# Reshaping a minibinder's interface with poly [ADP-ribose] polymerase

The starting design is an 86-residue minibinder that lays two helices across several strands and an adjoining loop of a poly [ADP-ribose] polymerase, possibly just one domain of that protein. All structures here, and all calls on whether binding rises, falls or holds, are computed rather than measured.

Target: VFGFGQDVQICRYHQIYVMYHGTTVAAAIQIIMNGFSQSKDGMLGRGVYVSRNQDKAARYPLGDQSDQVILKLRVNVGKVKKIDRQYNLMQKTWHDHGYDTAWVPAYCGMVKSGLEEDCVWDPKRIKVVGIVQAPPGYLPQLQQLVARYKK

Starting design: DDDEVQEEVLDIIEAILEENGFSGKADELLNQAMDEYPENGKKPKSKKEIVDALFDIFESIAKKYSDKFGIKDFETRRKKAKKKVQ

Computed backbone of the complex, before any changes:
Amino acid sequence: VFGFGQDVQICRYHQIYVMYHGTTVAAAIQIIMNGFSQSKDGMLGRGVYVSRNQDKAARYPLGDQSDQVILKLRVNVGKVKKIDRQYNLMQKTWHDHGYDTAWVPAYCGMVKSGLEEDCVWDPKRIKVVGIVQAPPGYLPQLQQLVARYKK
Amino acid sequence: DDDEVQEEVLDIIEAILEENGFSGKADELLNQAMDEYPENGKKPKSKKEIVDALFDIFESIAKKYSDKFGIKDFETRRKKAKKKVQ
């Protein structure tokens, strides 16, 4: 039955979203130069965890945020699986079923914060296009690094 | 290749939004446009169609937020973008 109770988001080629990722200065440098690496696990399983919501990204890294960097990204999401409740059958297996990105909508009861989250399987779908936040003194250097590597 | 065209068009549209009073909301409007991007059966078949599809969506969204949105400047930049992807 089309759309009813269905978590499949009909997504097509060339949908590119602005997303954000909060991290440390050291990790940001590695990501800008070398690209993202998949997390081995998480609520949505293996992949790269990013958010369309800057406030979600600003919660990371967990713990000490004195060297926080928030990366601005463009993400080609491919075929998206919406996951809007715990224990969805594809919560960690969406990629095995042909999806490129898993998406948790805002305020659907899956995350404590109520903030939107995406898990992208292939890091190559993600380009770093800017820096939203960096510690004092690092912003110009990181911006130049982004311009040089233009991923 | 088509991803490069889309990226360039998004850069242009982002600049237009910032120049026309949407500064601070450009990212949100870009994402809103992607939510409305035509699904299933409307995949652009050429670089120029990608330009048109993106500009159509952004024009529609911008009109919701400002009936004074500069349509002529938008069309001028659309035409330039289409020639550039030749």

Helix 1 covers target I16 and points acidic side chains at target K72 and R74. Helix 2 runs along target Q15 through Y20. Below, residues are the binder's unless labelled as the target's, and each design is built on and compared with the incumbent, the best design so far.

## The two helices and the target strands

The first design is E7Q/N31F/M34L. E7 touches target I16 and salt-bridges target R74, N31 hydrogen-bonds to the backbone of target V18, and M34 rests against target Q15, I16 and Y17. Upon these edits, the complex is predicted to form far less readily. No reliable binding arrangement emerges. Losing both a charge pair and a hydrogen bond could explain that, though the edits cannot be separated.

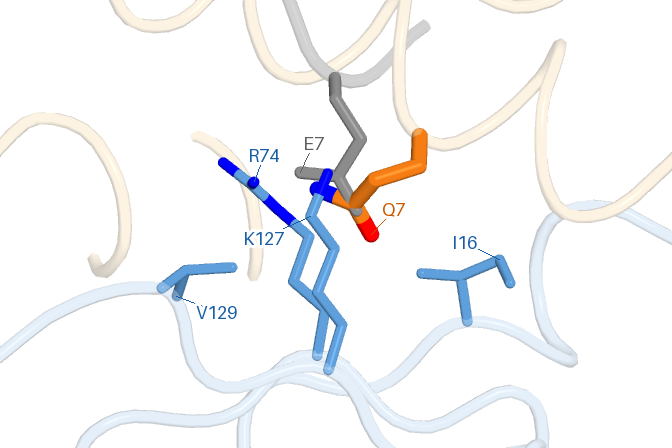
E7Q, with the old side chain gray, the new one orange, and target I16, R74, K127 and V129 blue. The close-ups each come from a single predicted structure, whose polar contacts are dashed; only those that persist from model to model count as bonds in the text.

In P38A/E39D, P38 starts with no lasting contact and E39 only grazes target I10. Here is the call: predicted binding is up, and this becomes the incumbent. The binder shifts, and A38 settles against target Q15 while D39 has no stable partner. Replacing proline may let helix 2 take a more regular shape, but neither edit is tested alone.

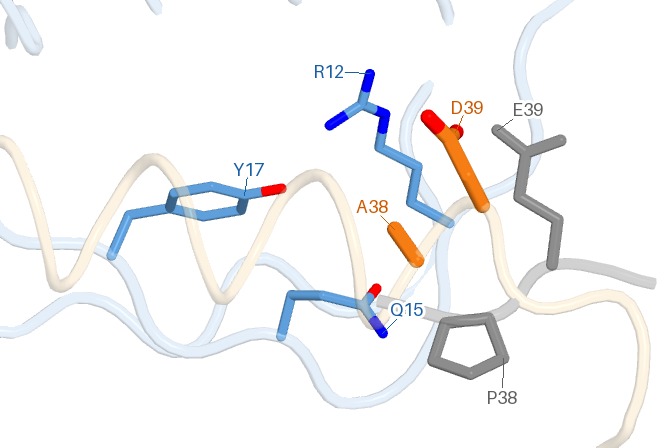
P38A/E39D near target R12, Q15 and Y17, with the old binder laid onto the new pose.

Q6L/D27Y changes two polar contacts. Q6 touches target I16 and hydrogen-bonds to the backbone of target H14, while D27 hydrogen-bonds to target Y20 and salt-bridges target K72. Within the binding region, this pair strongly disfavors modelled binding. The binder cannot be placed with confidence, perhaps because leucine has no side-chain hydrogen bond to offer and tyrosine trades charge for bulk.

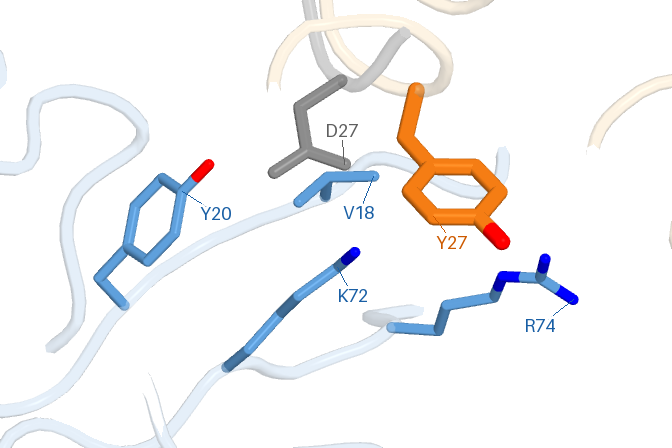
D27Y laid onto the earlier design's pose, beside target V18, Y20, K72 and R74.

## The rim and the central patch

Let's talk about D3E/Y37K, where D3 hydrogen-bonds to target N76 and Y37 brushes target Q15. It hurts predicted binding badly. E3 merely grazes target K127, and K37 stays marginal. E7 switches from target K127 to target R74, and A38 loses target Q15, suggesting a poorer fit along both helices.

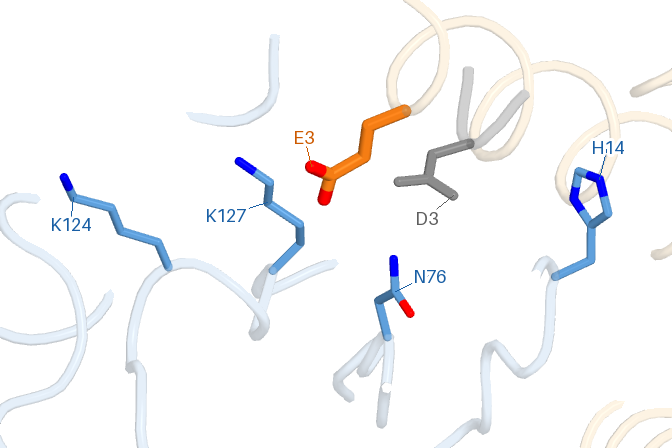
D3E among target H14, N76, K124 and K127.

N31Q/A38V lengthens the amide bonded to the backbone of target V18 and enlarges the alanine against target Q15. With these edits, the complex is expected to form much less readily. No dependable pose results. Glutamine may overshoot the hydrogen bond, or branched valine may suit the helix poorly.

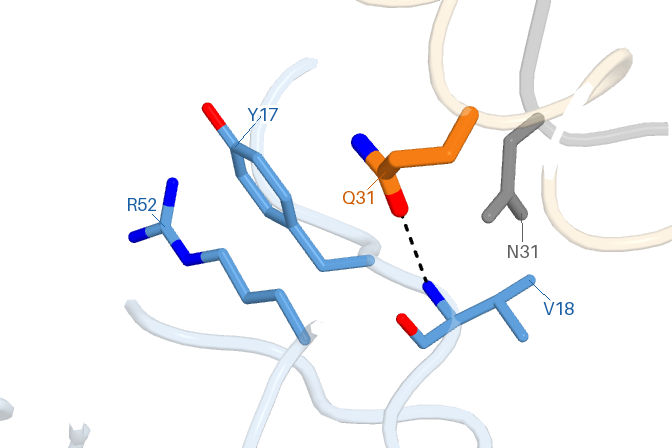
N31Q beside target Y17, V18 and R52.

D3A/L10F replaces the partner of target N76 and a leucine lying on target I16. The call here: computed binding is about flat, so the incumbent stays. A3 touches target I16, F10 spans target I16 and V18, and E7 gains a salt bridge to target R74, but L30 loses target V18. The gains and losses plausibly cancel.

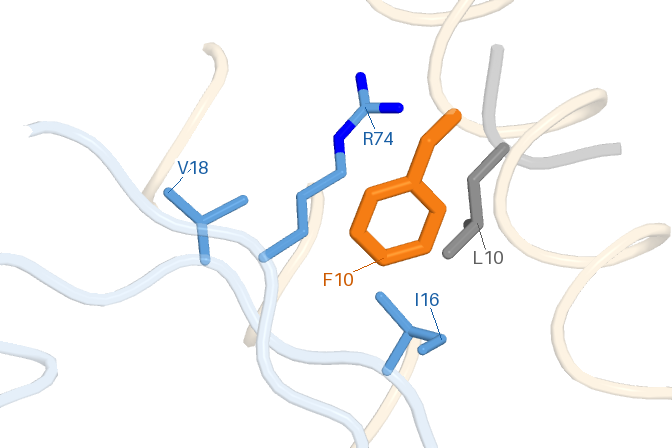
L10F beside target I16, V18 and R74.

## The acidic face

D11M/K43P changes a residue salt-bridged to target R74 and a loop residue with no regular target contact. Together, the edits heavily disfavor predicted binding. M11 only skims target R74, and P43 makes no lasting contact. The missing charge pair is a likely cause, although proline could also disturb the binder's loop.

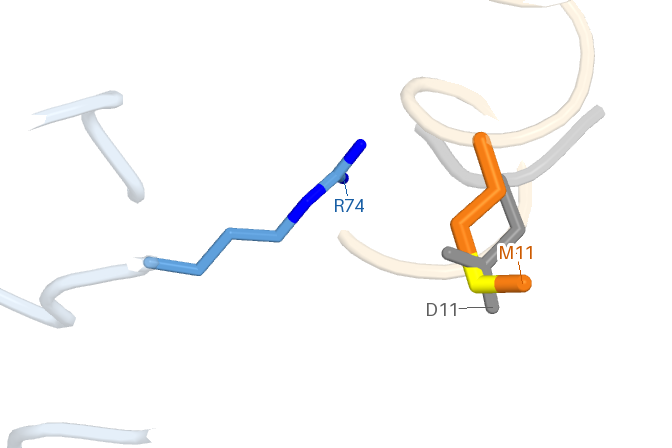
D11M next to target R74.

Consider D3N/E14T/D27H, which replaces three acids: D3 bonds to target N76, E14 pairs with target K72 and R74, and D27 engages target Y20 and K72. It hurts modelled binding severely. There is no convincing pose, probably because so much charge facing the target's basic residues disappears at once.

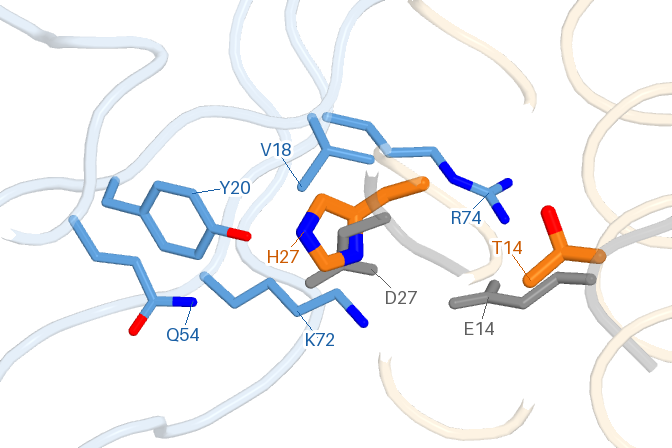
D27H and E14T laid onto the earlier design's pose, near target Y20, K72 and R74.

Next is E7K/L10F/Y37A. E7 pairs with target K127, both E7 and L10 touch target I16, and Y37 grazes target Q15. After these edits, the complex is predicted to form far less readily. Its arrangement is uncertain. Since L10F was tolerated alongside D3A, repulsion between K7 and target R74 and K127 is a reasonable suspect, though Y37A may contribute.

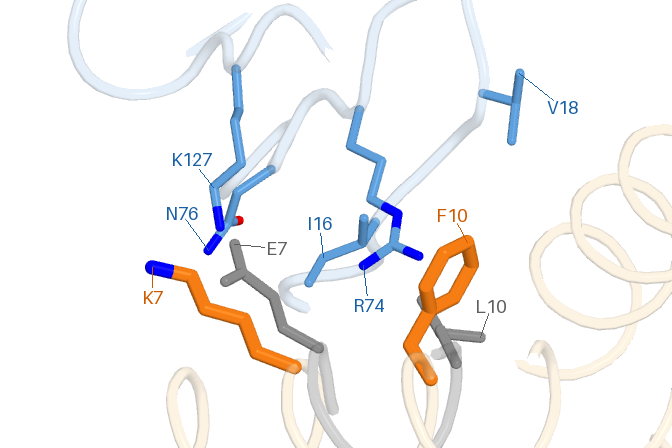
E7K and L10F near target I16, V18, R74 and K127.

E7D/A33M shortens that same partner of target K127 and enlarges A33, which has no consistent target contact. The call: predicted binding is up, and both edits join the incumbent. D7 salt-bridges target R74 and K127 together, and its backbone hydrogen-bonds to target R74. Q6 gains packing against target Q15, as does L10 against target R74. The shorter acid seems to fit better between the two basic residues. M33 still has no partner, but could act indirectly.

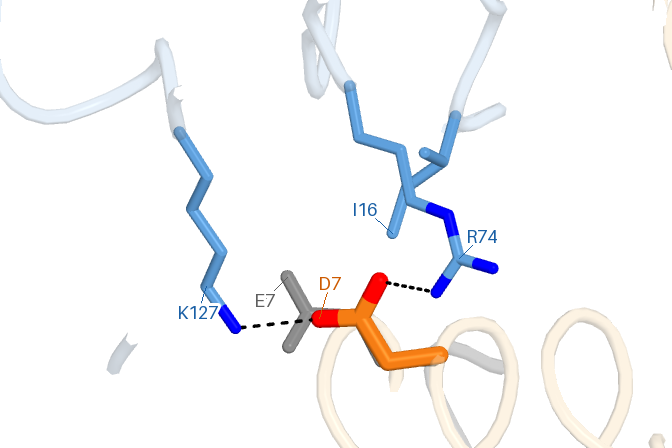
E7D beside target I16, R74 and K127.

In D3T/D11E/A38V, D3 now only brushes target I16 and N76, D11 pairs with target R74, and A38 meets target Q15. These interface edits strongly disfavor computed binding. T3 contacts target H14, I16 and N76, E11 pairs with target R74 and K150, and V38 keeps target Q15. D7 loses its backbone hydrogen bond, but the contacts do not explain so large a drop.

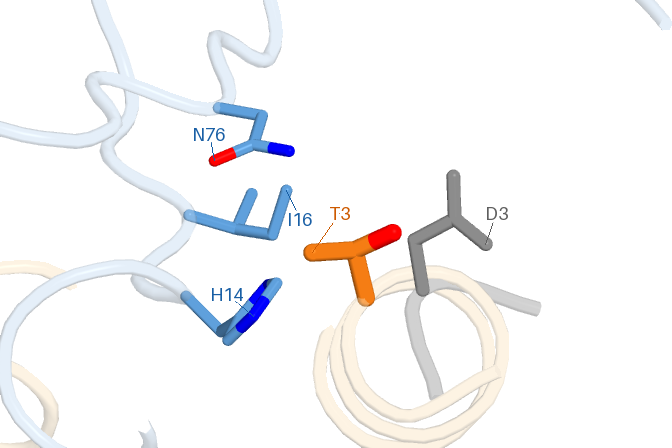
D3T beside target H14, I16 and N76.

## Helix 2 and the neighbouring charges

Let's turn to E14Y/L30A/N31Y. E14 bridges target K72 and R74, L30 leans on target V18, and N31 bonds to that valine's backbone. This design greatly hurts predicted binding. No trustworthy pose remains. The tyrosines may crowd the interface while giving up well-placed polar contacts.

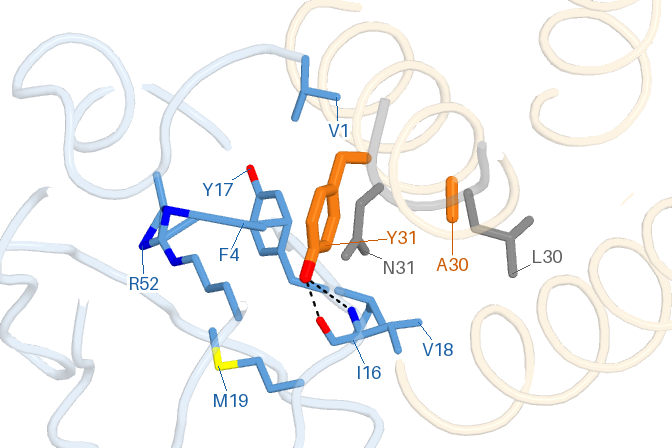
N31Y and L30A near target I16, Y17, V18 and R52.

D27E/D39S lengthens the acid engaging target V18, Y20 and K72, and changes D39, which has no stable partner. With this pair, the modelled complex forms much less readily. E27 hydrogen-bonds to target Q54, giving up the hydrogen bond to target Y20 and the salt bridge to target K72. S39 grazes target D7, and Q6 loses target Q15. Position 27 apparently needs a particular reach as well as a negative charge.

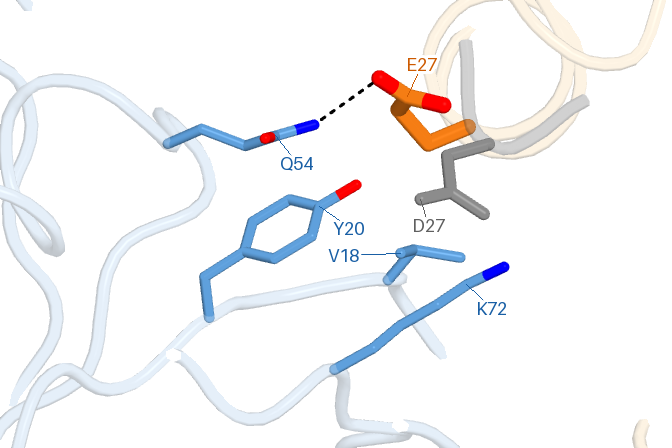
D27E among target V18, Y20, Q54 and K72.

E14N/D27E alters both acids that pair with target K72, of which E14 also reaches target R74. Here the call is that expected binding is sharply down. No pose is reliable enough to read. If E27 strays again, the neutral N14 would leave that lysine with neither salt bridge.

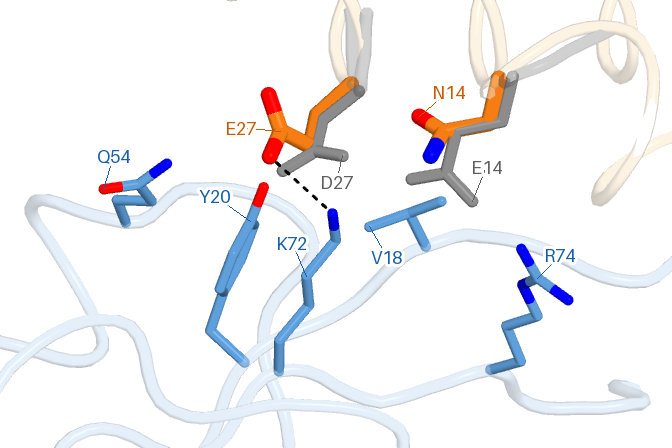
D27E and E14N near target Y20, Q54, K72 and R74.

D7A/D27G/D35G trims three acids. D7 pairs with target R74 and K127, D27 with target K72, and D35 with target R52 while also hydrogen-bonding to target Y17. The combination heavily disfavors predicted binding. All three replacements make only glancing contact. The lost polar bonds probably matter, and two glycines may also loosen helix 2.

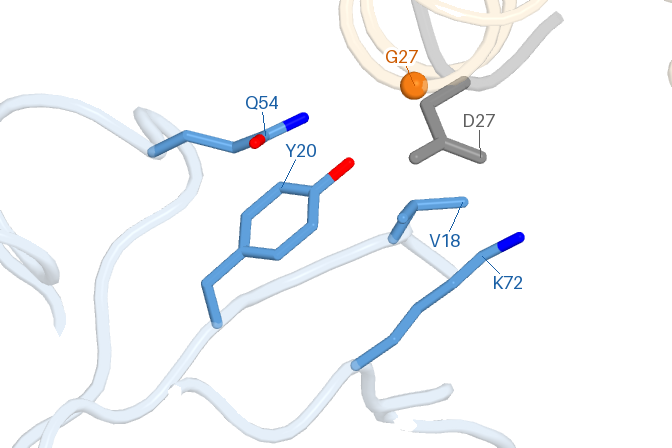
D27G beside target V18, Y20, Q54 and K72.

## Around target H14, Q15 and I16

Let's look at D2N/L10I/D39K. L10 lies against target I16 and R74, while neither aspartate has a lasting contact. It helps predicted binding and becomes the incumbent. I10 keeps both partners, N2 brushes target H14, and K39 stays unengaged. D3 gains packing against target I16, while L30 loses target V18. Subtle repacking or the less negative surface might help, but the contacts offer no clear explanation.

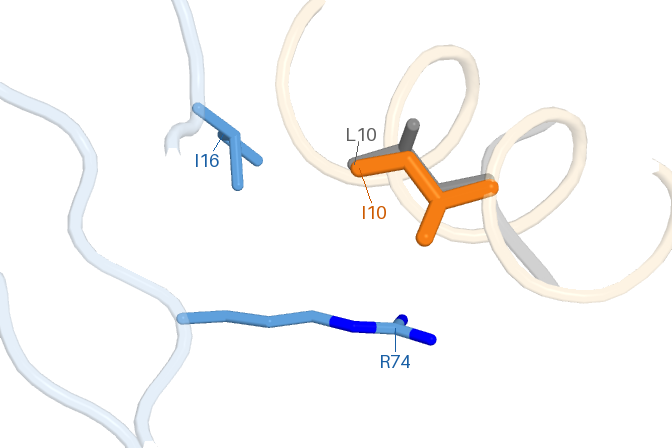
L10I beside target I16 and R74.

In N2Q/Q6F/A38M, N2 starts out grazing target H14, Q6 hydrogen-bonds to the backbones of target H14 and I16, and A38 touches target Q15. Upon these edits, the complex is predicted to form far less readily. F6 keeps only packing against target I16, Q2 has no regular contact, and D3 loses target I16. M38 reaches target Q15 and Y17, which apparently cannot make up for the lost hydrogen bonds and may itself be too bulky.

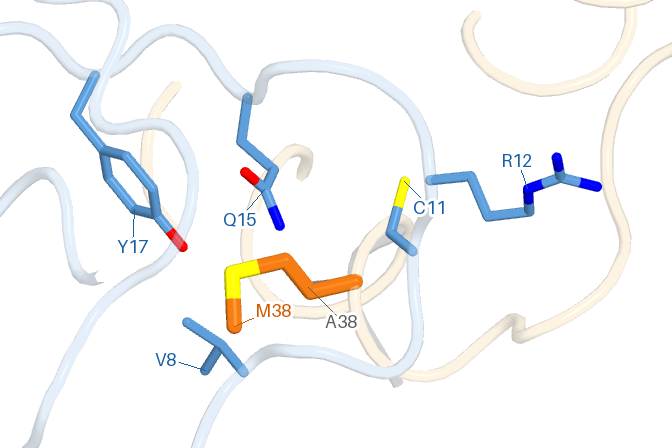
A38M near target C11, R12, Q15 and Y17.

## The whole interface

The best design carries D2N/E7D/L10I/A33M/P38A/E39K relative to the start. It is predicted to bind far better, with a confidently modelled interface.

Best design: DNDEVQDEVIDIIEAILEENGFSGKADELLNQMMDEYAKNGKKPKSKKEIVDALFDIFESIAKKYSDKFGIKDFETRRKKAKKKVQ

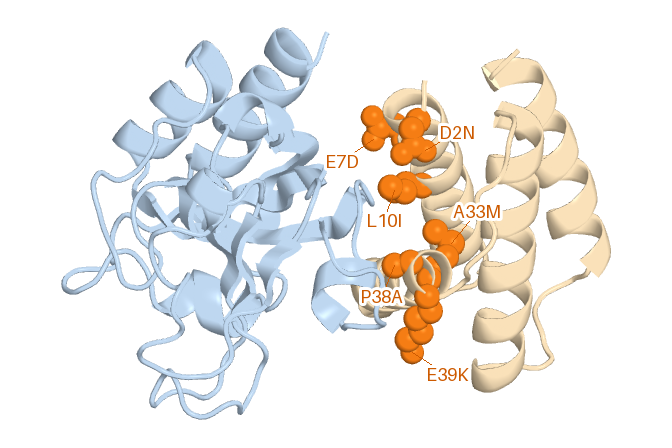
The final complex, with the target pale blue, the binder pale orange, and side chains that differ from the start as orange spheres.

Because every design combines edits, preferences at single positions are inferences. The predictions favor acids facing target K72, R74 and K127: D7, D11, E14 and D27, with the shorter aspartate preferred at 7 and 27. They also favor the amides Q6 and N31 for bonding to the target's backbone, and D35 for bonding to target Y17. For packing, they favor I10 over target I16, M34 against target Q15 and Y17, and a small alanine at 38.

By the same predictions, avoid neutralizing or reversing those interface acids, putting aromatics at 6, 27 or 31, and enlarging 38. Even one extra methylene at 27 or 31 deserves caution, since these polar contacts appear to depend on side-chain length.